The target is the MazG nucleotide pyrophosphohydrolase domain-containing protein from Halanaerobium.

Target sequence: MDKGKVYKKAIDNWGFKSQSIMLMEECAELIQAVSKLHRTGNPNKMYEEIADVEIMIEQIKTFYGDVAEKEIDKHYKNKLDRLEGLIQNAGGSKKDM

Starting binder: QRIRLNGDERDEAKGATALFVAIRLLRAAAEAAGGGDANNPFEFTLAEVDEMERRAERKYSPKVVEYVYQLLQ

Modelled complex:
């Protein structure tokens, strides 16, 4: 399956405004699912909503194209580096902000 | 009148509140922009916000929708 082709077709069919609204709606459903996990211990609805949110995010990235994907990837790498540093410091010192 | 929610309804209300607040803010922005511009992909019209709200009202149980509207009053 060519995911990029599917995402581009979705944006072409419904438009960016519609899909950005759908992203907000799926984020709301994810909030509900995380609350259910916390209350019941059952993560199954959260698994579903993670997939829904990820698919909507990929459509947004597809709309903005390669330049935006490069910028997002830079933020991703920077935030992973920071997270790794926080983990290394958690064993003996608090993080300075 | 106070509405009492069970566990599933409380989960639902958390997501619904976030979405209805976002809709309220989008409506305020569209009103400030004179109803919005349908041709601008980053600006919602009042009609588009109305559709968002109708869809949100169908997404959640009627009891939860009523609860959220009372909360946001």

All structures and binding outcomes here were predicted by computation, and none was measured.

## Variant 1: D11->H

The binder's D11, in its first helix, hydrogen-bonded to the target's S35, lay against S35 and K36, and formed a salt bridge with R39. From what the model said, D11->H likely diminished binding greatly relative to the starting design, the first incumbent. No reliable placement of the binder emerged. Histidine lacks the negative charge that probably suited this basic patch.

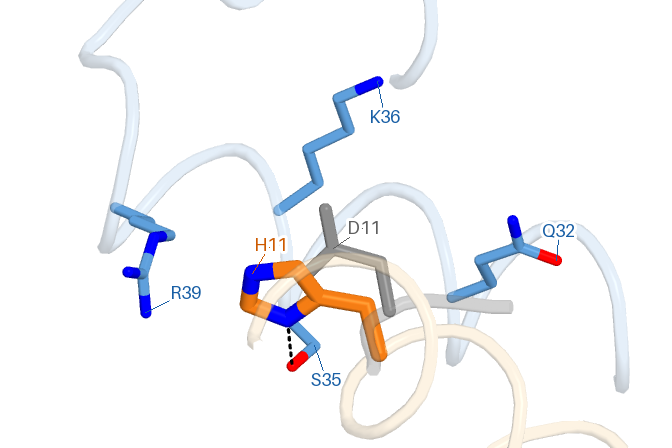
D11->H beside the target's Q32, S35, K36 and R39, with the old side chain gray, the new one orange and target residues blue. The close-ups each come from a single predicted structure, whose polar contacts are dashed; the text goes by what most predictions agree on, which may be fewer bonds.

## Variant 2: G15->E/L19->F

In the same helix, G15 grazed the target's A28 and I31, while L19 rested on its M24 and E25. By the model's reckoning, G15->E/L19->F was a far weaker binder than the incumbent. Its position on the target was uncertain. Both mutations added bulk, so either may have crowded the interface.

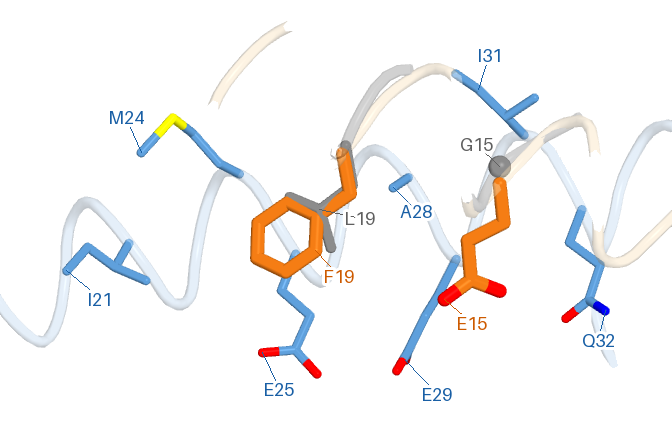
G15->E/L19->F with the target's M24, E25, A28 and I31.

## Variant 3: A38->L/P41->Y/F44->Y

In the binder's central loop, A38 brushed the target's K17, P41 brushed F16 and K17, and F44 lay against K17 and I21. Predicted binding, given A38->L/P41->Y/F44->Y, dropped. L38 made no consistent contact, Y41 reached the target's F63, and Y44 kept its old partners while hydrogen-bonding to S20. The binder's E48 stopped packing against the target's K17. The new contacts may have come at the expense of the loop's fit.

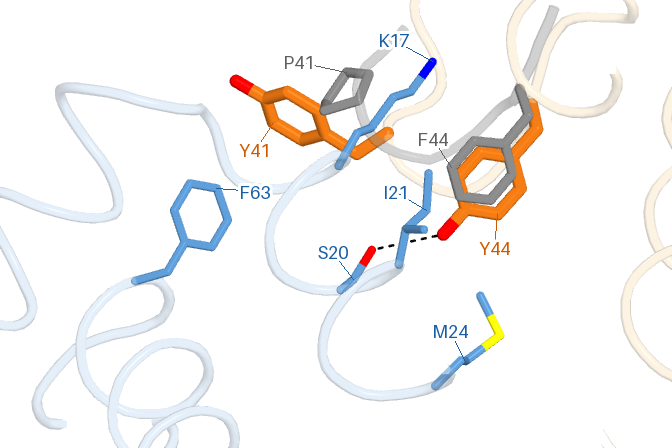
P41->Y/F44->Y with the target's K17, S20, I21 and F63.

## Variant 4: D8->I/Y60->M

The binder's D8 formed a salt bridge with the target's R39, and Y60, in a loop after the second helix, skimmed the target's A28 and Q32. The model's binding call for D8->I/Y60->M was a large loss. The complex could not be modelled confidently. Isoleucine cannot pair with arginine's charge, a plausible cause, though M60 may have contributed.

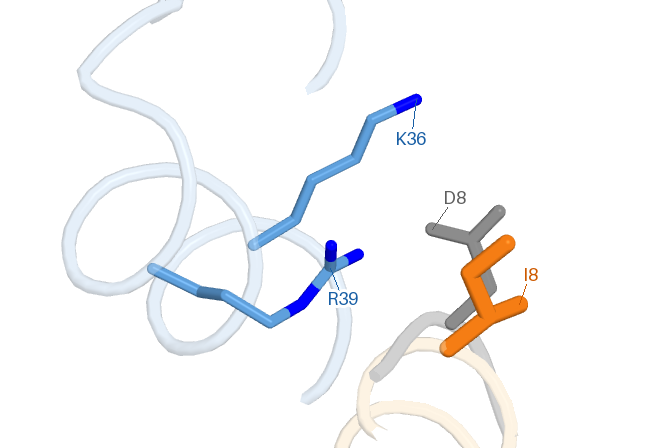
D8->I with the target's K36 and R39.

## Variant 5: L26->K/R55->K

The binder's L26 rested on the target's M24, and R55, in the second helix, made a salt bridge with the target's E25. From what the model said, L26->K/R55->K likely had little effect on binding, and the incumbent stayed. K55 preserved the bridge and lay against E25, while K26 found no stable partner. Either basic residue apparently served at 55, and the L26 contact seemed dispensable.

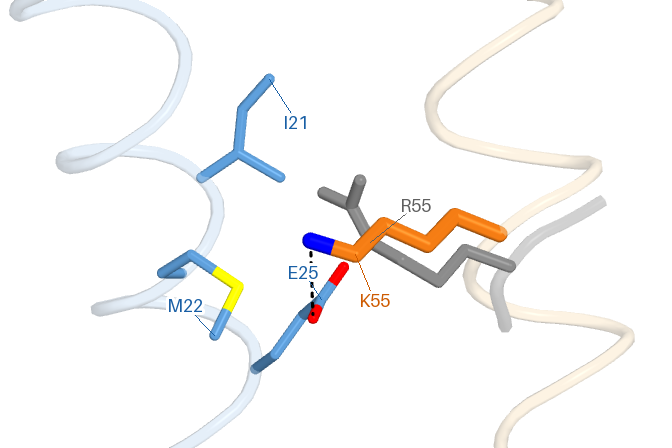
R55->K with the target's I21, M22 and E25.

## Variant 6: E12->D/E43->Y/Y60->R

The binder's E12 lay against the target's Q32, E43 hydrogen-bonded through the backbone to K17, and Y60 lightly touched A28 and Q32. By the model's reckoning, E12->D/E43->Y/Y60->R bound more weakly than the incumbent. D12 and Y43 kept the old contacts. R60 formed a salt bridge with the target's E25, while the binder's R55 and K59 lost theirs, so the arginine may simply have displaced existing partners.

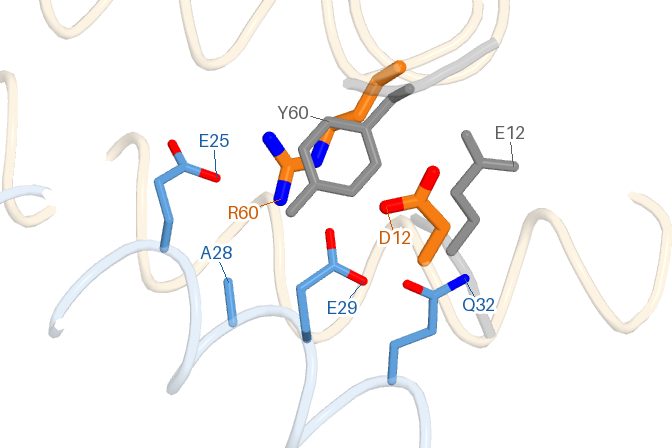
E12->D/Y60->R with the target's E25, A28, E29 and Q32.

## Variant 7: D8->Q/E12->G/M52->Y

The binder's D8 paired with the target's R39, E12 touched Q32, and M52, in the second helix, sat against I21. With D8->Q/E12->G/M52->Y, predicted binding fell. Y52 still met I21 and the binder's F42 gained contact with the target's F63, but Q8 and G12 hardly reached their partners. The binder's G7 also lost its backbone hydrogen bond to R39. A looser hold on that arginine was a likely cause, although no mutation was isolated.

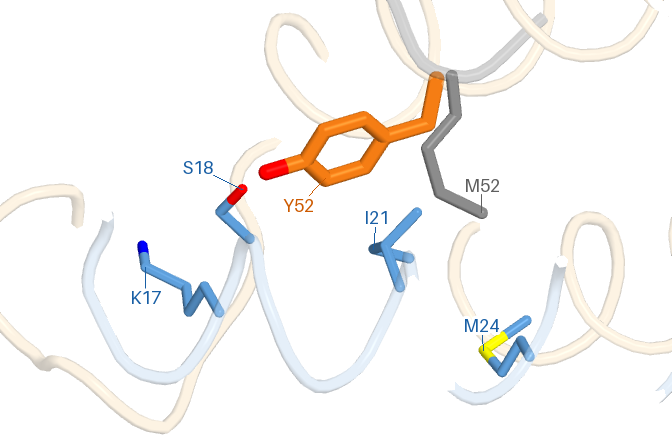
M52->Y with the target's K17, S18, I21 and M24.

## Variant 8: G7->Y

The binder's G7, in the first helix, made a backbone hydrogen bond to the target's R39. The computed binding call for G7->Y was a loss. The tyrosine lay against R39, and the hydrogen bond disappeared. Having no side chain probably let glycine bring the backbone close enough to bond.

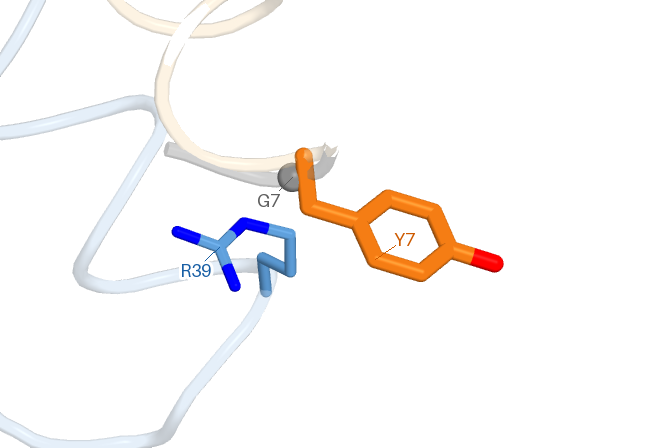
G7->Y with the target's R39.

## Variant 9: A18->L/F44->W/M52->R

The binder's A18 grazed the target's I31, F44 covered K17 and I21, and M52 also touched I21. From what the model said, A18->L/F44->W/M52->R likely weakened binding severely. No dependable complex was obtained. All three side chains grew, and one put a charge beside the hydrophobic I21, so crowding or poorly accommodated charge could have been responsible.

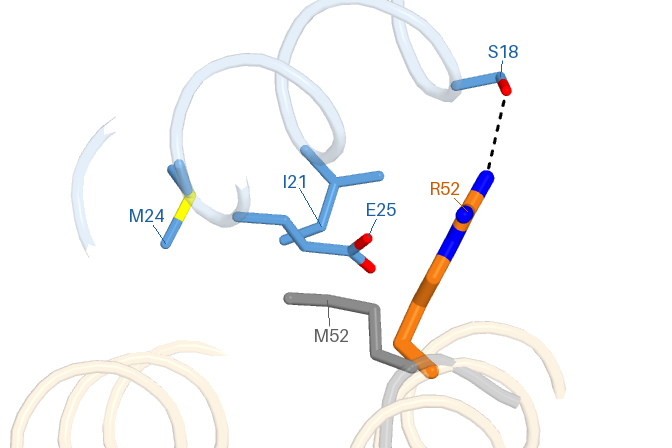
M52->R with the target's S18, I21, M24 and E25.

## Variant 10: F44->W

This variant changed only the binder's F44, which lay against the target's K17 and I21. By the model's reckoning, F44->W was about as good a binder as the incumbent, which was retained. W44 kept the I21 contact but not the one with K17. Since tryptophan alone was tolerated, the previous loss probably involved L18, R52 or the combination.

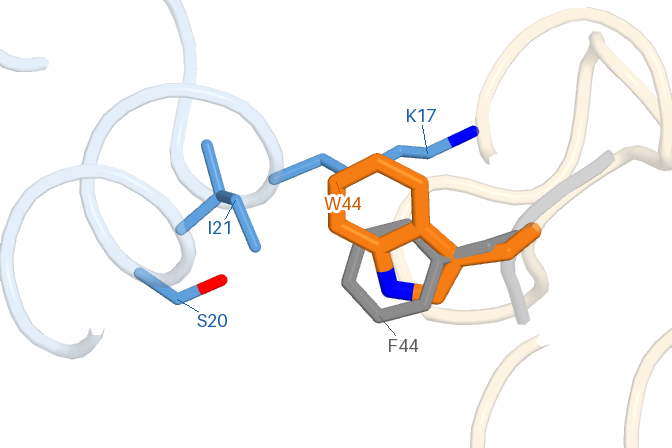
F44->W with the target's K17, S20 and I21.

## Variant 11: N40->D

The binder's loop residue N40 made a backbone hydrogen bond to the target's K17. Modelled binding, given N40->D, stayed about level, and the mutation was not kept. D40 made the same bond, as might be expected when a backbone contact meets a side chain of similar shape.

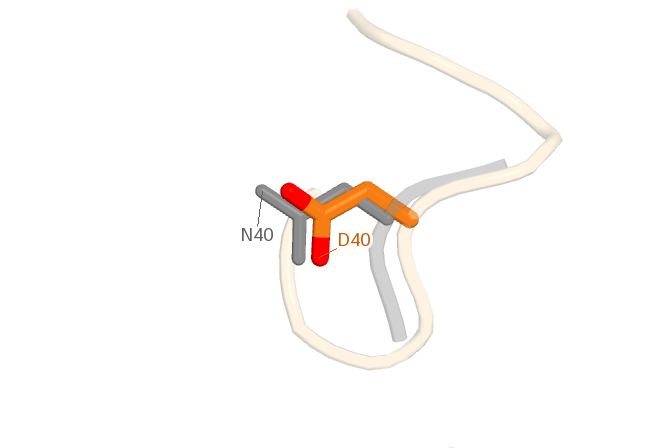
N40->D, with no target residue near enough to be drawn.

## Variant 12: D11->E/K14->Y/F44->L

The binder's D11 engaged the target's S35, K36 and R39, K14 touched and hydrogen-bonded to S35, and F44 met K17 and I21. The model's call for D11->E/K14->Y/F44->L was a large loss of binding. It found no convincing placement. Glutamate kept the charge but added length, and tyrosine added a ring, so crowding around the target's S35 was one possible explanation.

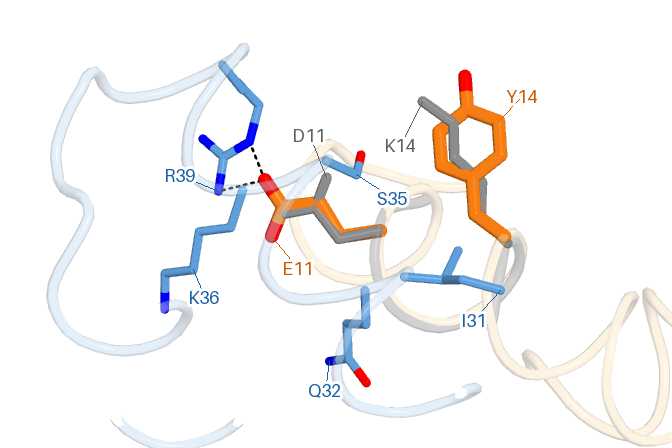
D11->E/K14->Y with the target's I31, Q32, S35, K36 and R39.

## Variant 13: E12->R

The binder's E12 rested against the target's Q32. From what the model said, E12->R likely diminished binding sharply. R12 still touched Q32, so the contacts did not explain the result. A positive charge may have been unwelcome on a stretch of helix facing the target's K36 and R39.

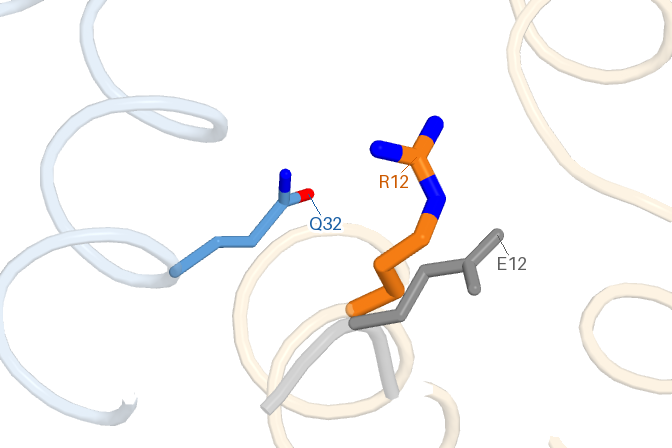
E12->R with the target's Q32.

## Variant 14: D11->R

The binder's D11 hydrogen-bonded to the target's S35, touched K36 and paired with R39. By the model's reckoning, D11->R was a much weaker binder than the incumbent. The binder had no well-defined position. Arginine probably faced repulsion from K36 and R39, and together with the histidine and glutamate variants it suggested a need for a short acid.

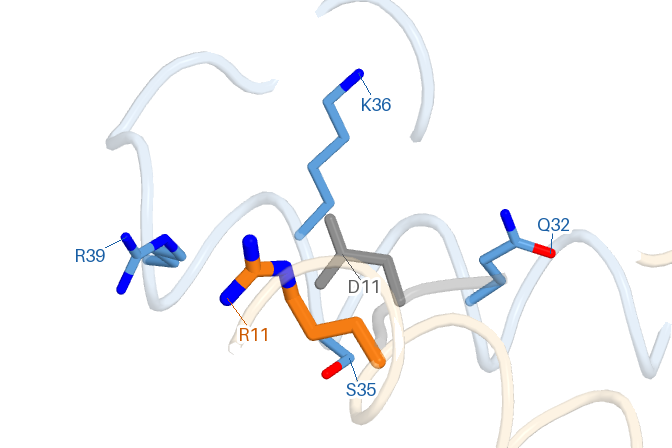
D11->R with the target's Q32, S35, K36 and R39.

## Variant 15: K14->A

The binder's K14 lay against the target's S35 and hydrogen-bonded to it. Given K14->A, predicted binding rose, and this variant became the incumbent. A14 only brushed the target's I31 and S35, so new contacts did not account for the gain. Alanine favors helices, and removing a long, charged side chain may have been worth more than the hydrogen bond.

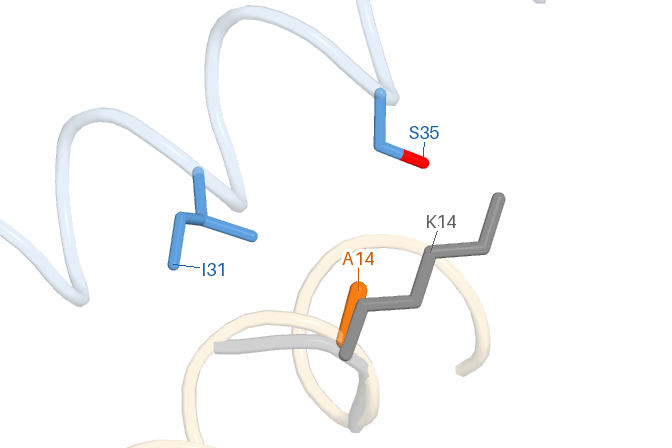
K14->A with the target's I31 and S35.

## Variant 16: A22->V/E48->D

The binder's A22 skimmed the target's M24, while E48, in the second helix, lay against the target's K17 and formed a salt bridge with it. The computed binding call for A22->V/E48->D was a gain, and both mutations joined A14 in the incumbent. V22 remained marginal at M24, and D48 kept both interactions. The binder's N40 lost its hydrogen bond to K17, and its K59 let go of the target's E25. These contacts offered no clear reason for the gain, and neither mutation was tested alone.

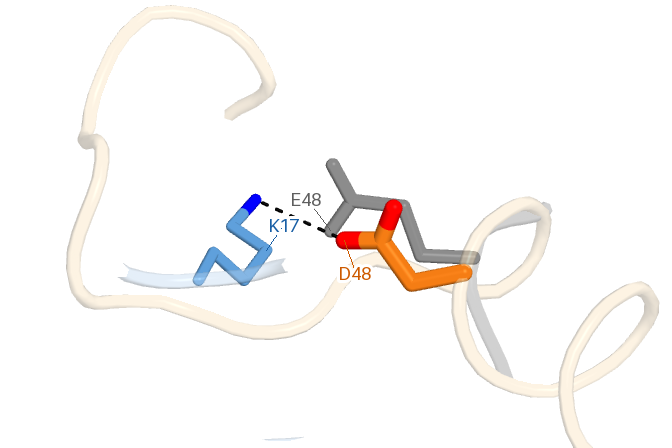
E48->D with the target's K17.

## Variant 17: E12->Q/Y60->W

The binder's E12 touched the target's Q32, and Y60 only just reached A28 and Q32. From what the model said, E12->Q/Y60->W likely left binding about the same, so neither mutation was adopted. Q12 kept its contact, while W60 settled on A28 and hydrogen-bonded to Q32. The binder's L19 shifted its packing from the target's A28 to M24. Any benefit from tryptophan may have been offset by this shift or by the lost charge at 12.

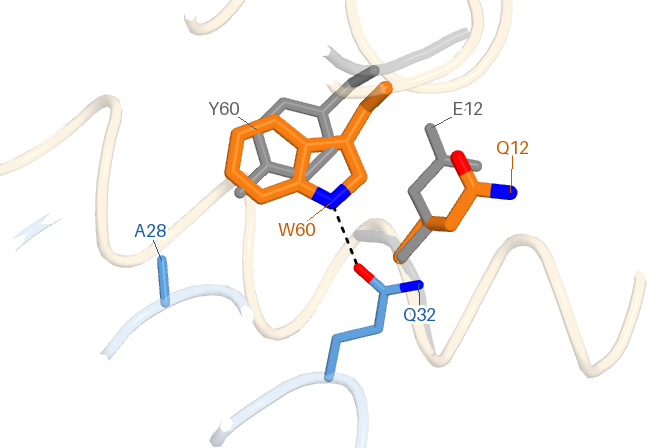
E12->Q/Y60->W with the target's A28 and Q32.

## Variant 18: E43->T/F44->L/Y60->W

The binder's E43 made a backbone hydrogen bond to the target's K17, F44 lay on K17 and I21, and Y60 grazed A28 and Q32. By the model's reckoning, E43->T/F44->L/Y60->W was a stronger binder than the incumbent and replaced it. T43 and L44 preserved the old contacts, and W60 again covered A28 and hydrogen-bonded to Q32. The binder's D11 no longer packed against the target's R39, though their salt bridge survived. Tryptophan's broad ring and a smaller residue at 44 may have fitted better together, but the credit could not be divided.

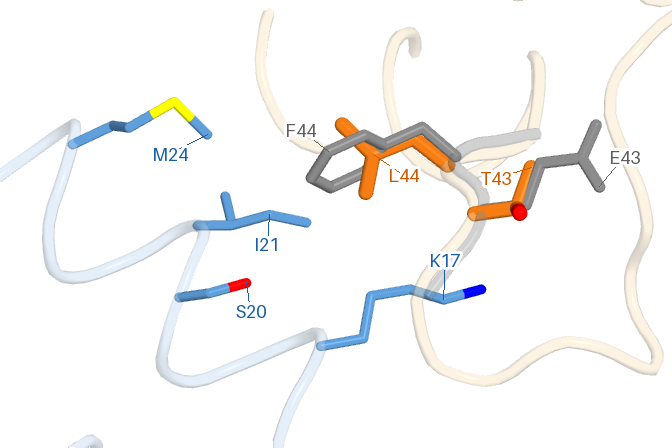
E43->T/F44->L with the target's K17, S20, I21 and M24.

## Variant 19: G7->W/N40->E

The binder's G7 made its backbone hydrogen bond to the target's R39, while N40 by now hardly touched K17. Predicted binding, given G7->W/N40->E, dropped steeply. E40 stayed marginal, and W7 traded the hydrogen bond for side-chain contact with R39. The resemblance to G7->Y pointed toward position 7, although E40 may have added to the loss.

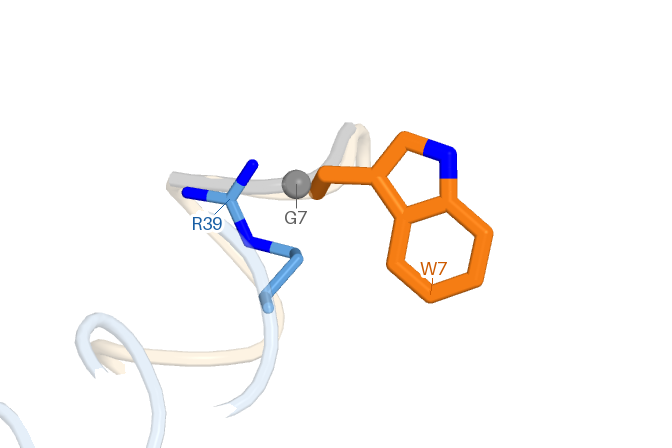
G7->W with the target's R39.

## The final design

Variant 18 was the best overall, carrying K14->A/A22->V/E43->T/F44->L/E48->D/Y60->W. Its interface was modelled with confidence, and it was predicted to bind far better than the starting design.

Final binder: QRIRLNGDERDEAAGATALFVVIRLLRAAAEAAGGGDANNPFTLTLADVDEMERRAERKWSPKVVEYVYQLLQ

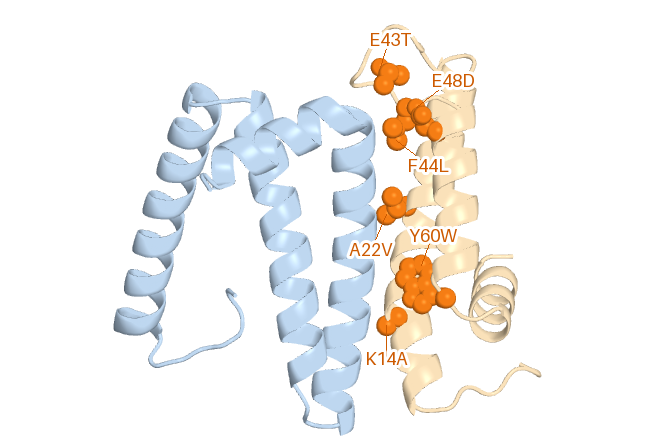
The final complex, with the target pale blue, the binder pale orange and side chains that differ from the start as orange spheres.

## What this target wants

The predictions most clearly favored a compact, acidic surface facing the target's S35, K36 and R39. The binder supplied it with glycine at 7 and aspartates at 8 and 11, and every variant that altered one of these lost ground. Nearby, alanine was preferred to lysine at 14.

Across the target's F16, I21, M24, A28 and F63, the favored design placed hydrophobic side chains: the binder's L19, F42, L44, M52 and W60, the last also hydrogen-bonding to the target's Q32. Complementary charges accompanied them, with the binder's D48 at the target's K17, R55 at E25 and K59 at E29. Position 43 bonded through its backbone with each side chain tried, and lysine appeared acceptable at 26 and 55.

The predictions argued against aromatic rings at binder position 7, arginine at 12, and any replacement tried for D11. Added bulk at 14, 15, 18, 19 or 52 and arginine at 60 also looked risky, though they were tested only alongside other mutations.